The target is Ego2, a small protein of the yeast Saccharomyces cerevisiae, with the sequence: MEAEKQSDIKGTIAFDTHGNVIESTGVGSQRIEDIGDLSKVTLDAEGFAQVQGDSLLVHLYKRNDITLAVYTSAQ

Its site spans several strands and their neighbouring loops. The starting binder is a 122-residue nanobody, numbered sequentially rather than by an antibody scheme: QVQLVESGGGMVQPGGSLRLSCAASGFTDLPSLESWVRRAPGKGPEWVSTITDNGILSYYADSVKGRFTISRDNAKNTLYLQMNSLKPEDTALYYCARKDFSASRYVALEHWGQGTQVTVSS

Here is the predicted structure of the unmutated complex.
């Protein structure tokens, strides 16, 4: 059993409206440059969106001017 | 005073169900992720599940998918873990954890409960 198969979450980035990083974990720490594109994504009424990448799916959630990007396996 | 208090643990036979609760108090209204983490005898911590503070996005370890459901009651500021089809390998001390994100301090603030014991024995 691979460690990847024991977790939906591959990494996270939390950032503010100016793109400043609050925290990054896992693969999120190697993907800080994504913030520019992620900050431009149109969010739904609940503050959510999904962005499909090559090998990763990113769930976005925004509340109180903080955006959380959750990186998961593309499926 | 910031507190997380777990409850709902106990002894159950394989195939049984339990519902864990984690009551939160003393927290400010920050964006957060809430998680269940378990520690089996003789093992390190194992992440179980995480949910966003509005209760909509949830994530699971492969070992519990389809059997466990994380949820929140925002009115009660309480996190839940519904555990079905329990197996002996689910025996562990279950902790709730909460990570709050502060843009003013540029830090994630992490808090843990004391844990509630779940024992699944045949």
């Amino acid at each position: 059993m691979e460690a990847e198969k024991q977790s939906d979450i591959k990494g996270t980035i939390a950032f503010d409206t100016h793109g400043n990083v609050i925290e990054s974990t896992g693969v999120g720490s190697q993907r800080i440059e994504d913030i520019g594109d992620l900050s431009k994504v149109t969010l739904d009424a609940e503050g959510f969106a999904q962005v499909q990448g090559d090998s990763l799916l990113v769930h976005l959630y925004k509340r109180n001017d903080i955006t959380l990007a959750v990186y998961t396996s593309a499926q | 005073q910031v507190q997380l208090v777990e409850s709902g643990g106990g002894m159950v036979q394989p195939g049984g169900s339990l519902r864990l609760s984690c009551a939160a108090s003393g927290f400010t209204d920050l964006p957060s992720l809430e998680s269940w983490v378990r520690r089996a005898p003789g093992k390190g911590p194992e992440w179980v599940s995480t949910i966003t503070d509005n209760g909509i996005l949830s994530y699971y370890a492969d070992s519990v998918k389809g059997r466990f459901t994380i949820s929140r009651d925002n009115a009660k500021n309480t996190l839940y873990l519904q555990m079905n089809s329990l197996k002996p390998e689910d025996t562990a001390l279950y902790y709730c954890a909460r990570k709050d994100f502060s843009a003013s301090r540029y830090v994630a603030l992490e808090h843990w409960g004391q844990g509630t014991q779940v024992t699944v024995s045949s």

On the target, nonpolar and aromatic residues such as I9, I22, F48, Y61, I66 and L68 mix with the charged D8, D16, E23 and R63. All structures and changes in binding described here are computed, not measured. Each mutant is made from the best design so far, the incumbent, and compared with it.

The complex with the binder bearing L33→W and Y106→I is predicted to be far looser than with the incumbent. Beforehand, L33 in CDR1 rests against target L68, and Y106 in CDR3 hydrogen-bonds to target D16 and N20. The mutant cannot be placed reliably. Tryptophan may be too bulky for the leucine's space, but the two effects cannot be separated.

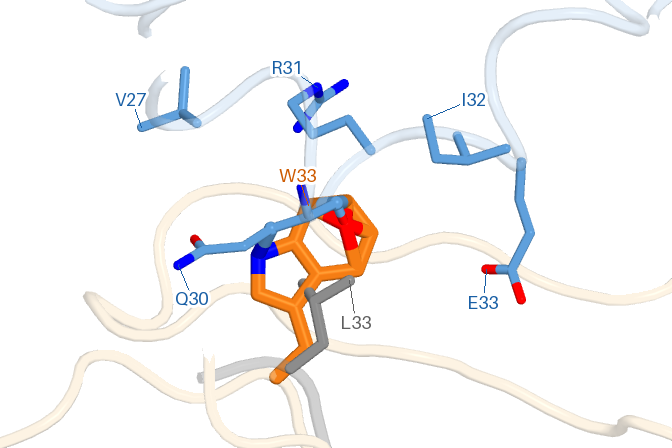
L33→W near target Q30, R31 and I32, with the old binder overlaid on the new pose, the old side chain gray, the new one orange and target residues blue. Throughout, dashed lines are the polar contacts of just the one model drawn; the text follows the consensus of the predictions, so the two can differ.

For the Y59→N mutant, predicted affinity declines. This CDR2 tyrosine lies against target I9, H59, V70 and T72 and hydrogen-bonds to that histidine. Asparagine retains only I9, adding a hydrogen bond to its backbone. The pose shifts and binder W47 and T50 leave target I9, suggesting that the ring helps seat its neighbours.

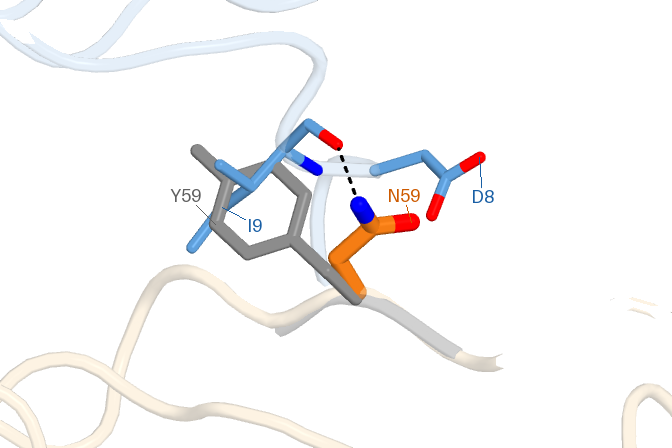
Y59→N beside target D8 and I9, with the old binder overlaid on the new pose.

Next is L30→F with Y106→K, modelled as indistinguishable from the incumbent. In CDR1, phenylalanine keeps the backbone hydrogen bond to target R63 and also reaches I66. Lysine exchanges the tyrosine's hydrogen bonds for a salt bridge to target D16, while binder D29 loses its bridge to target R63. Gains and losses may cancel, and neither edit is kept.

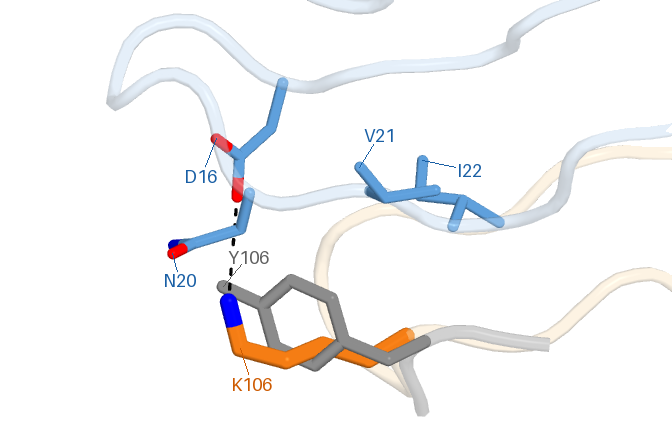
Y106→K beside target D16, N20 and I22.

With P31→Q and Y59→Q, the complex is expected to be looser. The CDR1 proline touches target R63, N64 and I66, and the mutant yields no dependable pose. Replacing two rings with flexible polar chains plausibly costs both shape and packing.

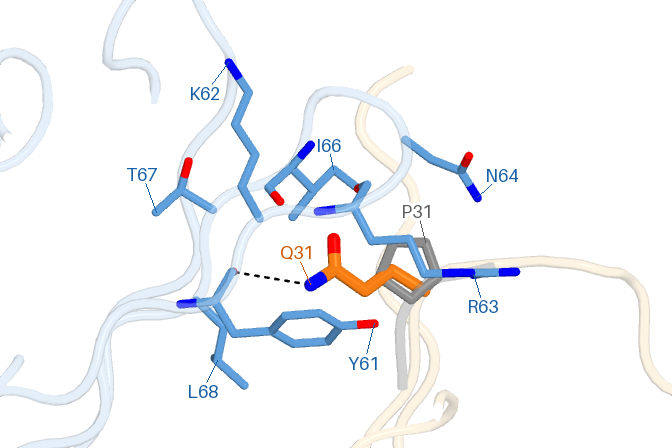
P31→Q among target R63, N64 and I66.

For the mutant with D29→L and K99→H, computed affinity falls sharply. D29 in CDR1 pairs with target R63, and K99 in CDR3 with target E23. The new contacts are uncertain, but leucine is uncharged and histidine mostly so, making the loss of these salt bridges a likely cause.

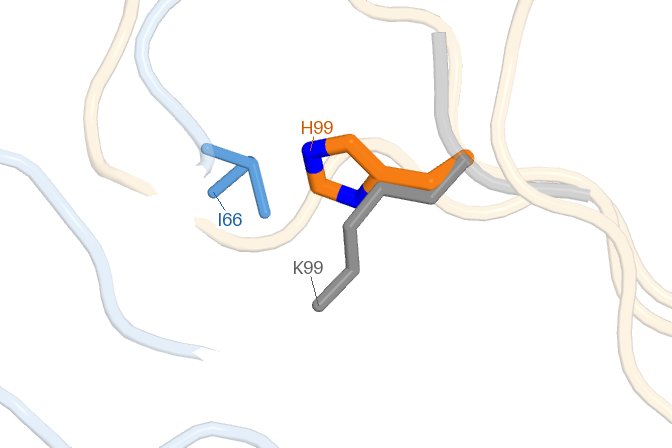
K99→H near target I66, with the old binder overlaid on the new pose.

At the same positions come D29→E and K99→N, predicted to bind far more loosely than the incumbent. Again no trustworthy pose emerges. Glutamate preserves the negative charge with a longer reach, whereas asparagine removes the positive one. Losing K99 is common to both mutants, which hints that its pairing with target E23 matters, although neither isolates it.

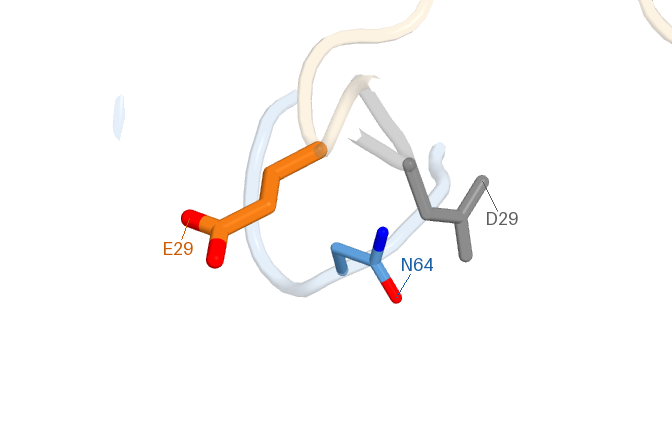
D29→E near target N64, with the old binder overlaid on the new pose.

The complex bearing Y106→L is predicted to be about as tight as the incumbent's. Leucine gives up the hydrogen bonds to target D16 and N20 and settles against N20 and I22. Nonpolar contact apparently compensates, and the edit is not adopted here.

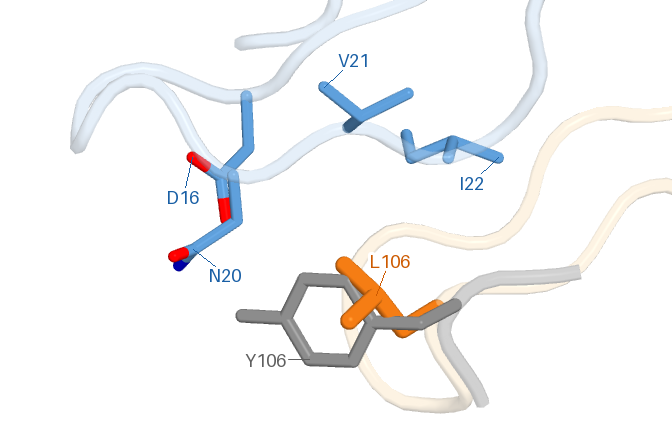
Y106→L beside target D16, N20 and I22.

For N54→F, modelled affinity holds steady. This CDR2 position trades target F48 and Y61 for R63, while binder D53 loses its hydrogen bond to target Y61. The ring seems to rearrange contacts without net benefit, and the incumbent stays.

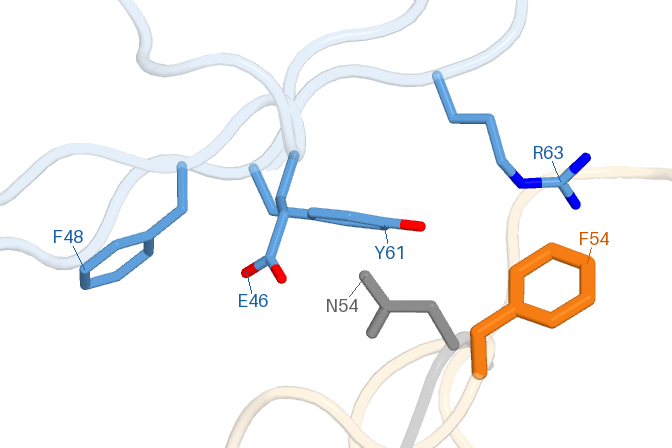
N54→F among target F48, Y61 and R63.

The pairing of L57→S with A108→K is computed to be looser than the incumbent. L57 in CDR2 leans on target F48, and A108 in CDR3 on target E23. Serine would offer the aromatic ring less surface. Lysine could in principle pair with the glutamate, but there is no reliable structure to show it doing so.

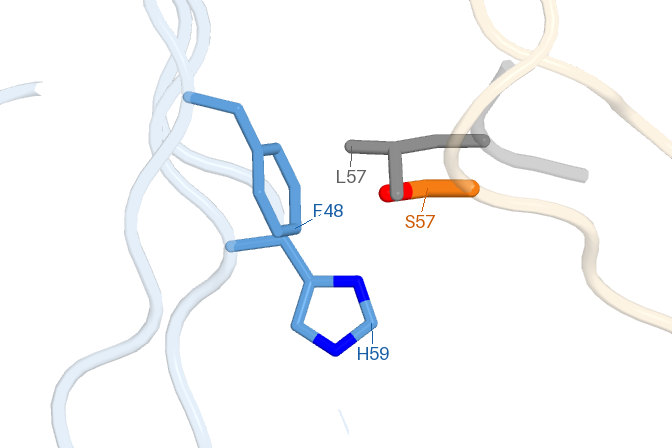
L57→S beside target F48 and H59.

With A103→W, the complex is predicted to be much looser. The CDR3 alanine sits against target I66, and its replacement alone leaves the binder without a well-defined position. The large, rigid indole probably does not fit.

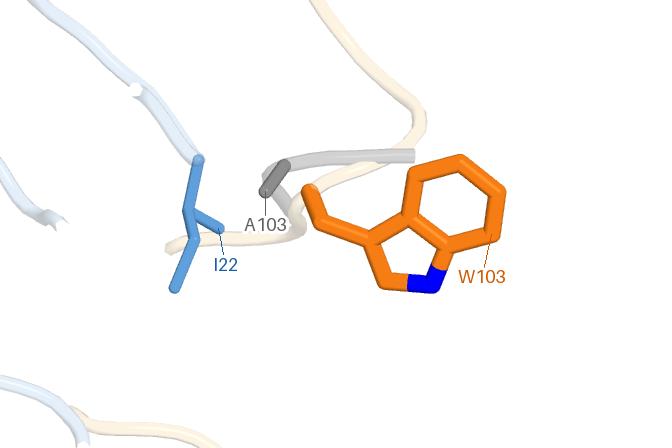
A103→W near target I22, with the old binder overlaid on the new pose.

For N54→I with A103→T, expected affinity declines. The original residues meet target F48 and Y61, and target I66, respectively, while the mutant's contacts are unresolved. Both replacements branch close to the backbone, which may be awkward, though either could be responsible.

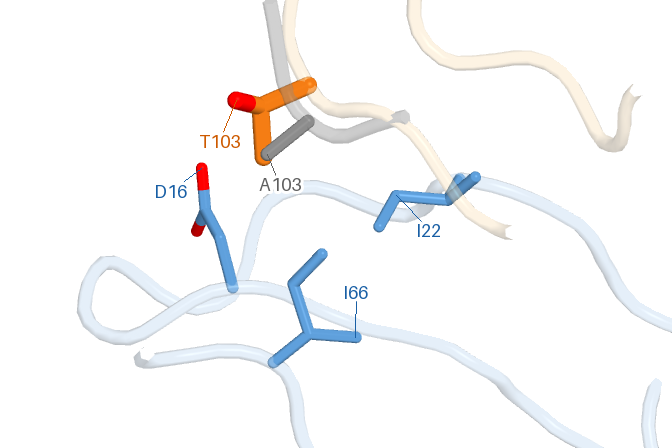
A103→T among target D16, I22 and I66.

Next is T52→V with A103→L, predicted to be tighter than the incumbent. In CDR2, valine keeps threonine's contact with target Y61 while substituting a methyl for the hydroxyl. Leucine retains target I66 and extends to D65, perhaps fitting where tryptophan's bulk would not. Better nonpolar packing at either position could explain the gain, and both edits are carried forward.

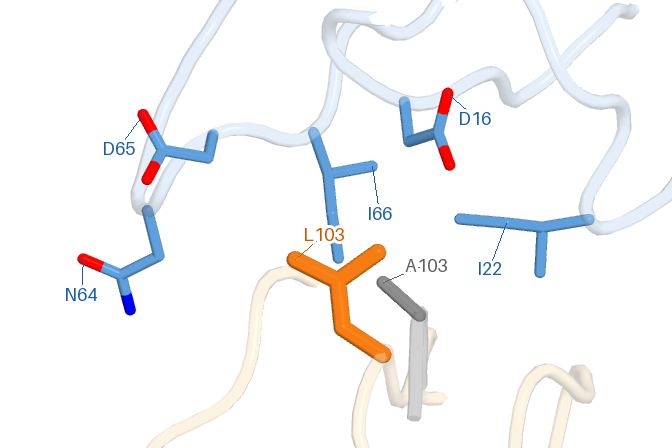
A103→L beside target D65 and I66.

The complex bearing N54→G and Y59→N is modelled as no different in strength from the new incumbent's. Glycine loses target Y61, and asparagine touches only target D8 and I9 as the pose shifts. The contacts do not explain why Y59→N, unfavourable alone, is tolerated in this setting. Neither edit is retained.

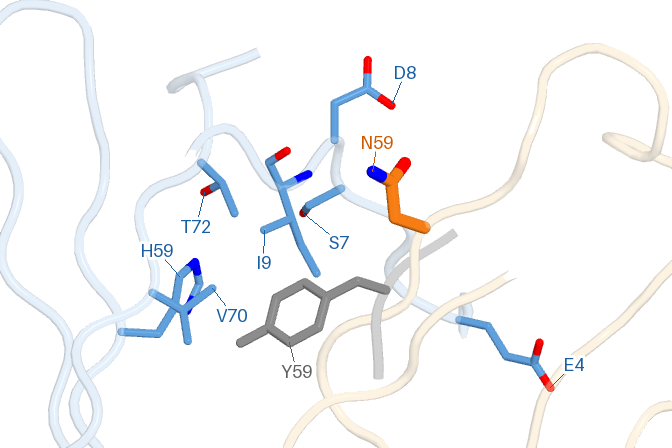
Y59→N among target D8, I9, H59 and V70.

For P31→M with L57→M, predicted affinity improves. Binder M31 keeps target R63 and I66 and exchanges N64 for Y61 and K62, while binder M57 adds target H59 to F48. Binder V52 also gains target L68. Long, flexible methionines may follow the strand surface more closely, although the credit cannot be divided. Both join the incumbent.

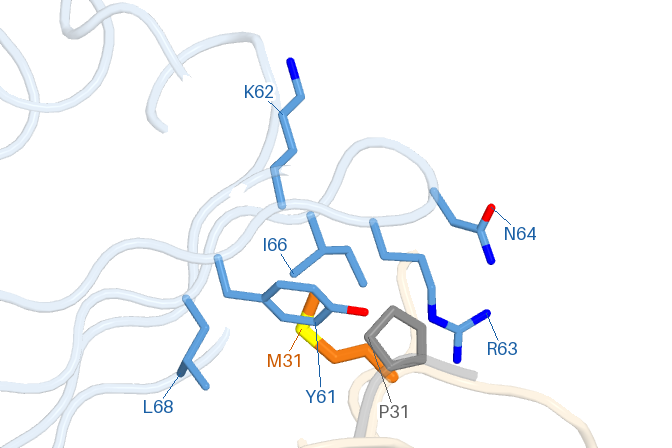
P31→M among target Y61, K62, R63 and I66.

Y106→L returns on this background, and is computed to be tighter than the incumbent. Here the tyrosine hydrogen-bonds to target D16 and touches D16, N20 and I22, of which leucine keeps only N20 and I22. These contacts give no clear reason for a gain, but the earlier neutral result suggests that it depends on the intervening edits, perhaps nearby binder L103. The edit is kept.

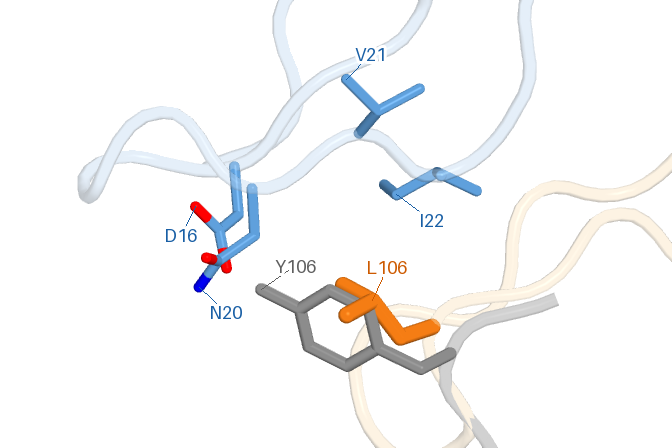
Y106→L beside target D16, N20, V21 and I22.

With D53→F, the modelled complex is probably looser, though the result is uncertain. The CDR2 aspartate hydrogen-bonds to target Y61 and forms a salt bridge with R63. Phenylalanine merely rests against that arginine, which also loses its bridge to binder D29. Removing both acidic partners is a plausible cost, and D53 stays.

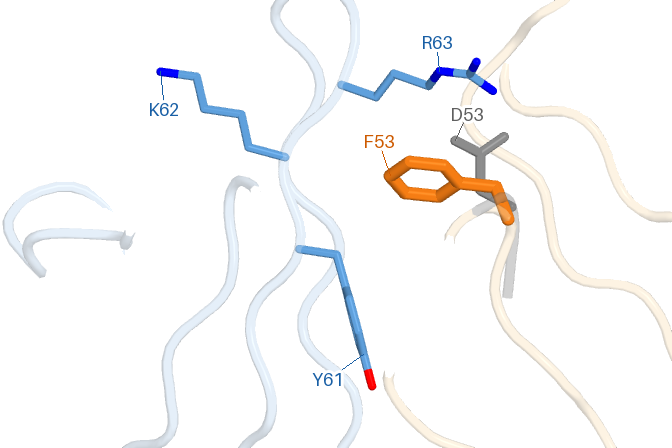
D53→F beside target Y61, K62 and R63.

The best design overall carries P31→M, T52→V, L57→M, A103→L and Y106→L. It is predicted to bind far better than the start, with moderate confidence in its interface: QVQLVESGGGMVQPGGSLRLSCAASGFTDLMSLESWVRRAPGKGPEWVSTIVDNGIMSYYADSVKGRFTISRDNAKNTLYLQMNSLKPEDTALYYCARKDFSLSRLVALEHWGQGTQVTVSS

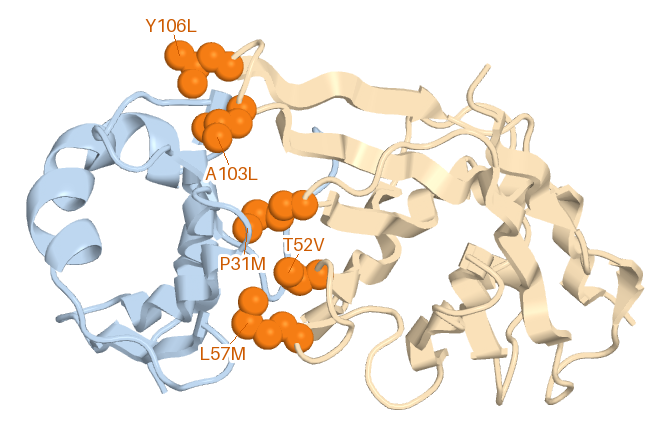
The whole final complex, with the target pale blue, the binder pale orange and side chains that differ from the start as orange spheres.

For this target, the predictions favor moderately sized nonpolar side chains: binder M31 and V52 at target Y61, M57 at target F48 and H59, L103 at target I66 and, once these are present, L106 at target I22. They favor retaining the ring of binder Y59 over target I9, H59, V70 and T72, although its importance varies with context. Binder F101, never edited, covers target A14, I22, I66 and L68. Around this packing, the preferred designs keep complementary charges, with binder D29 and D53 facing target R63 and binder K99 facing target E23. The predictions argue against tryptophan at binder position 103 and, more tentatively, against great bulk at 33, polar replacements at 31 and 57, and edits that remove those charges.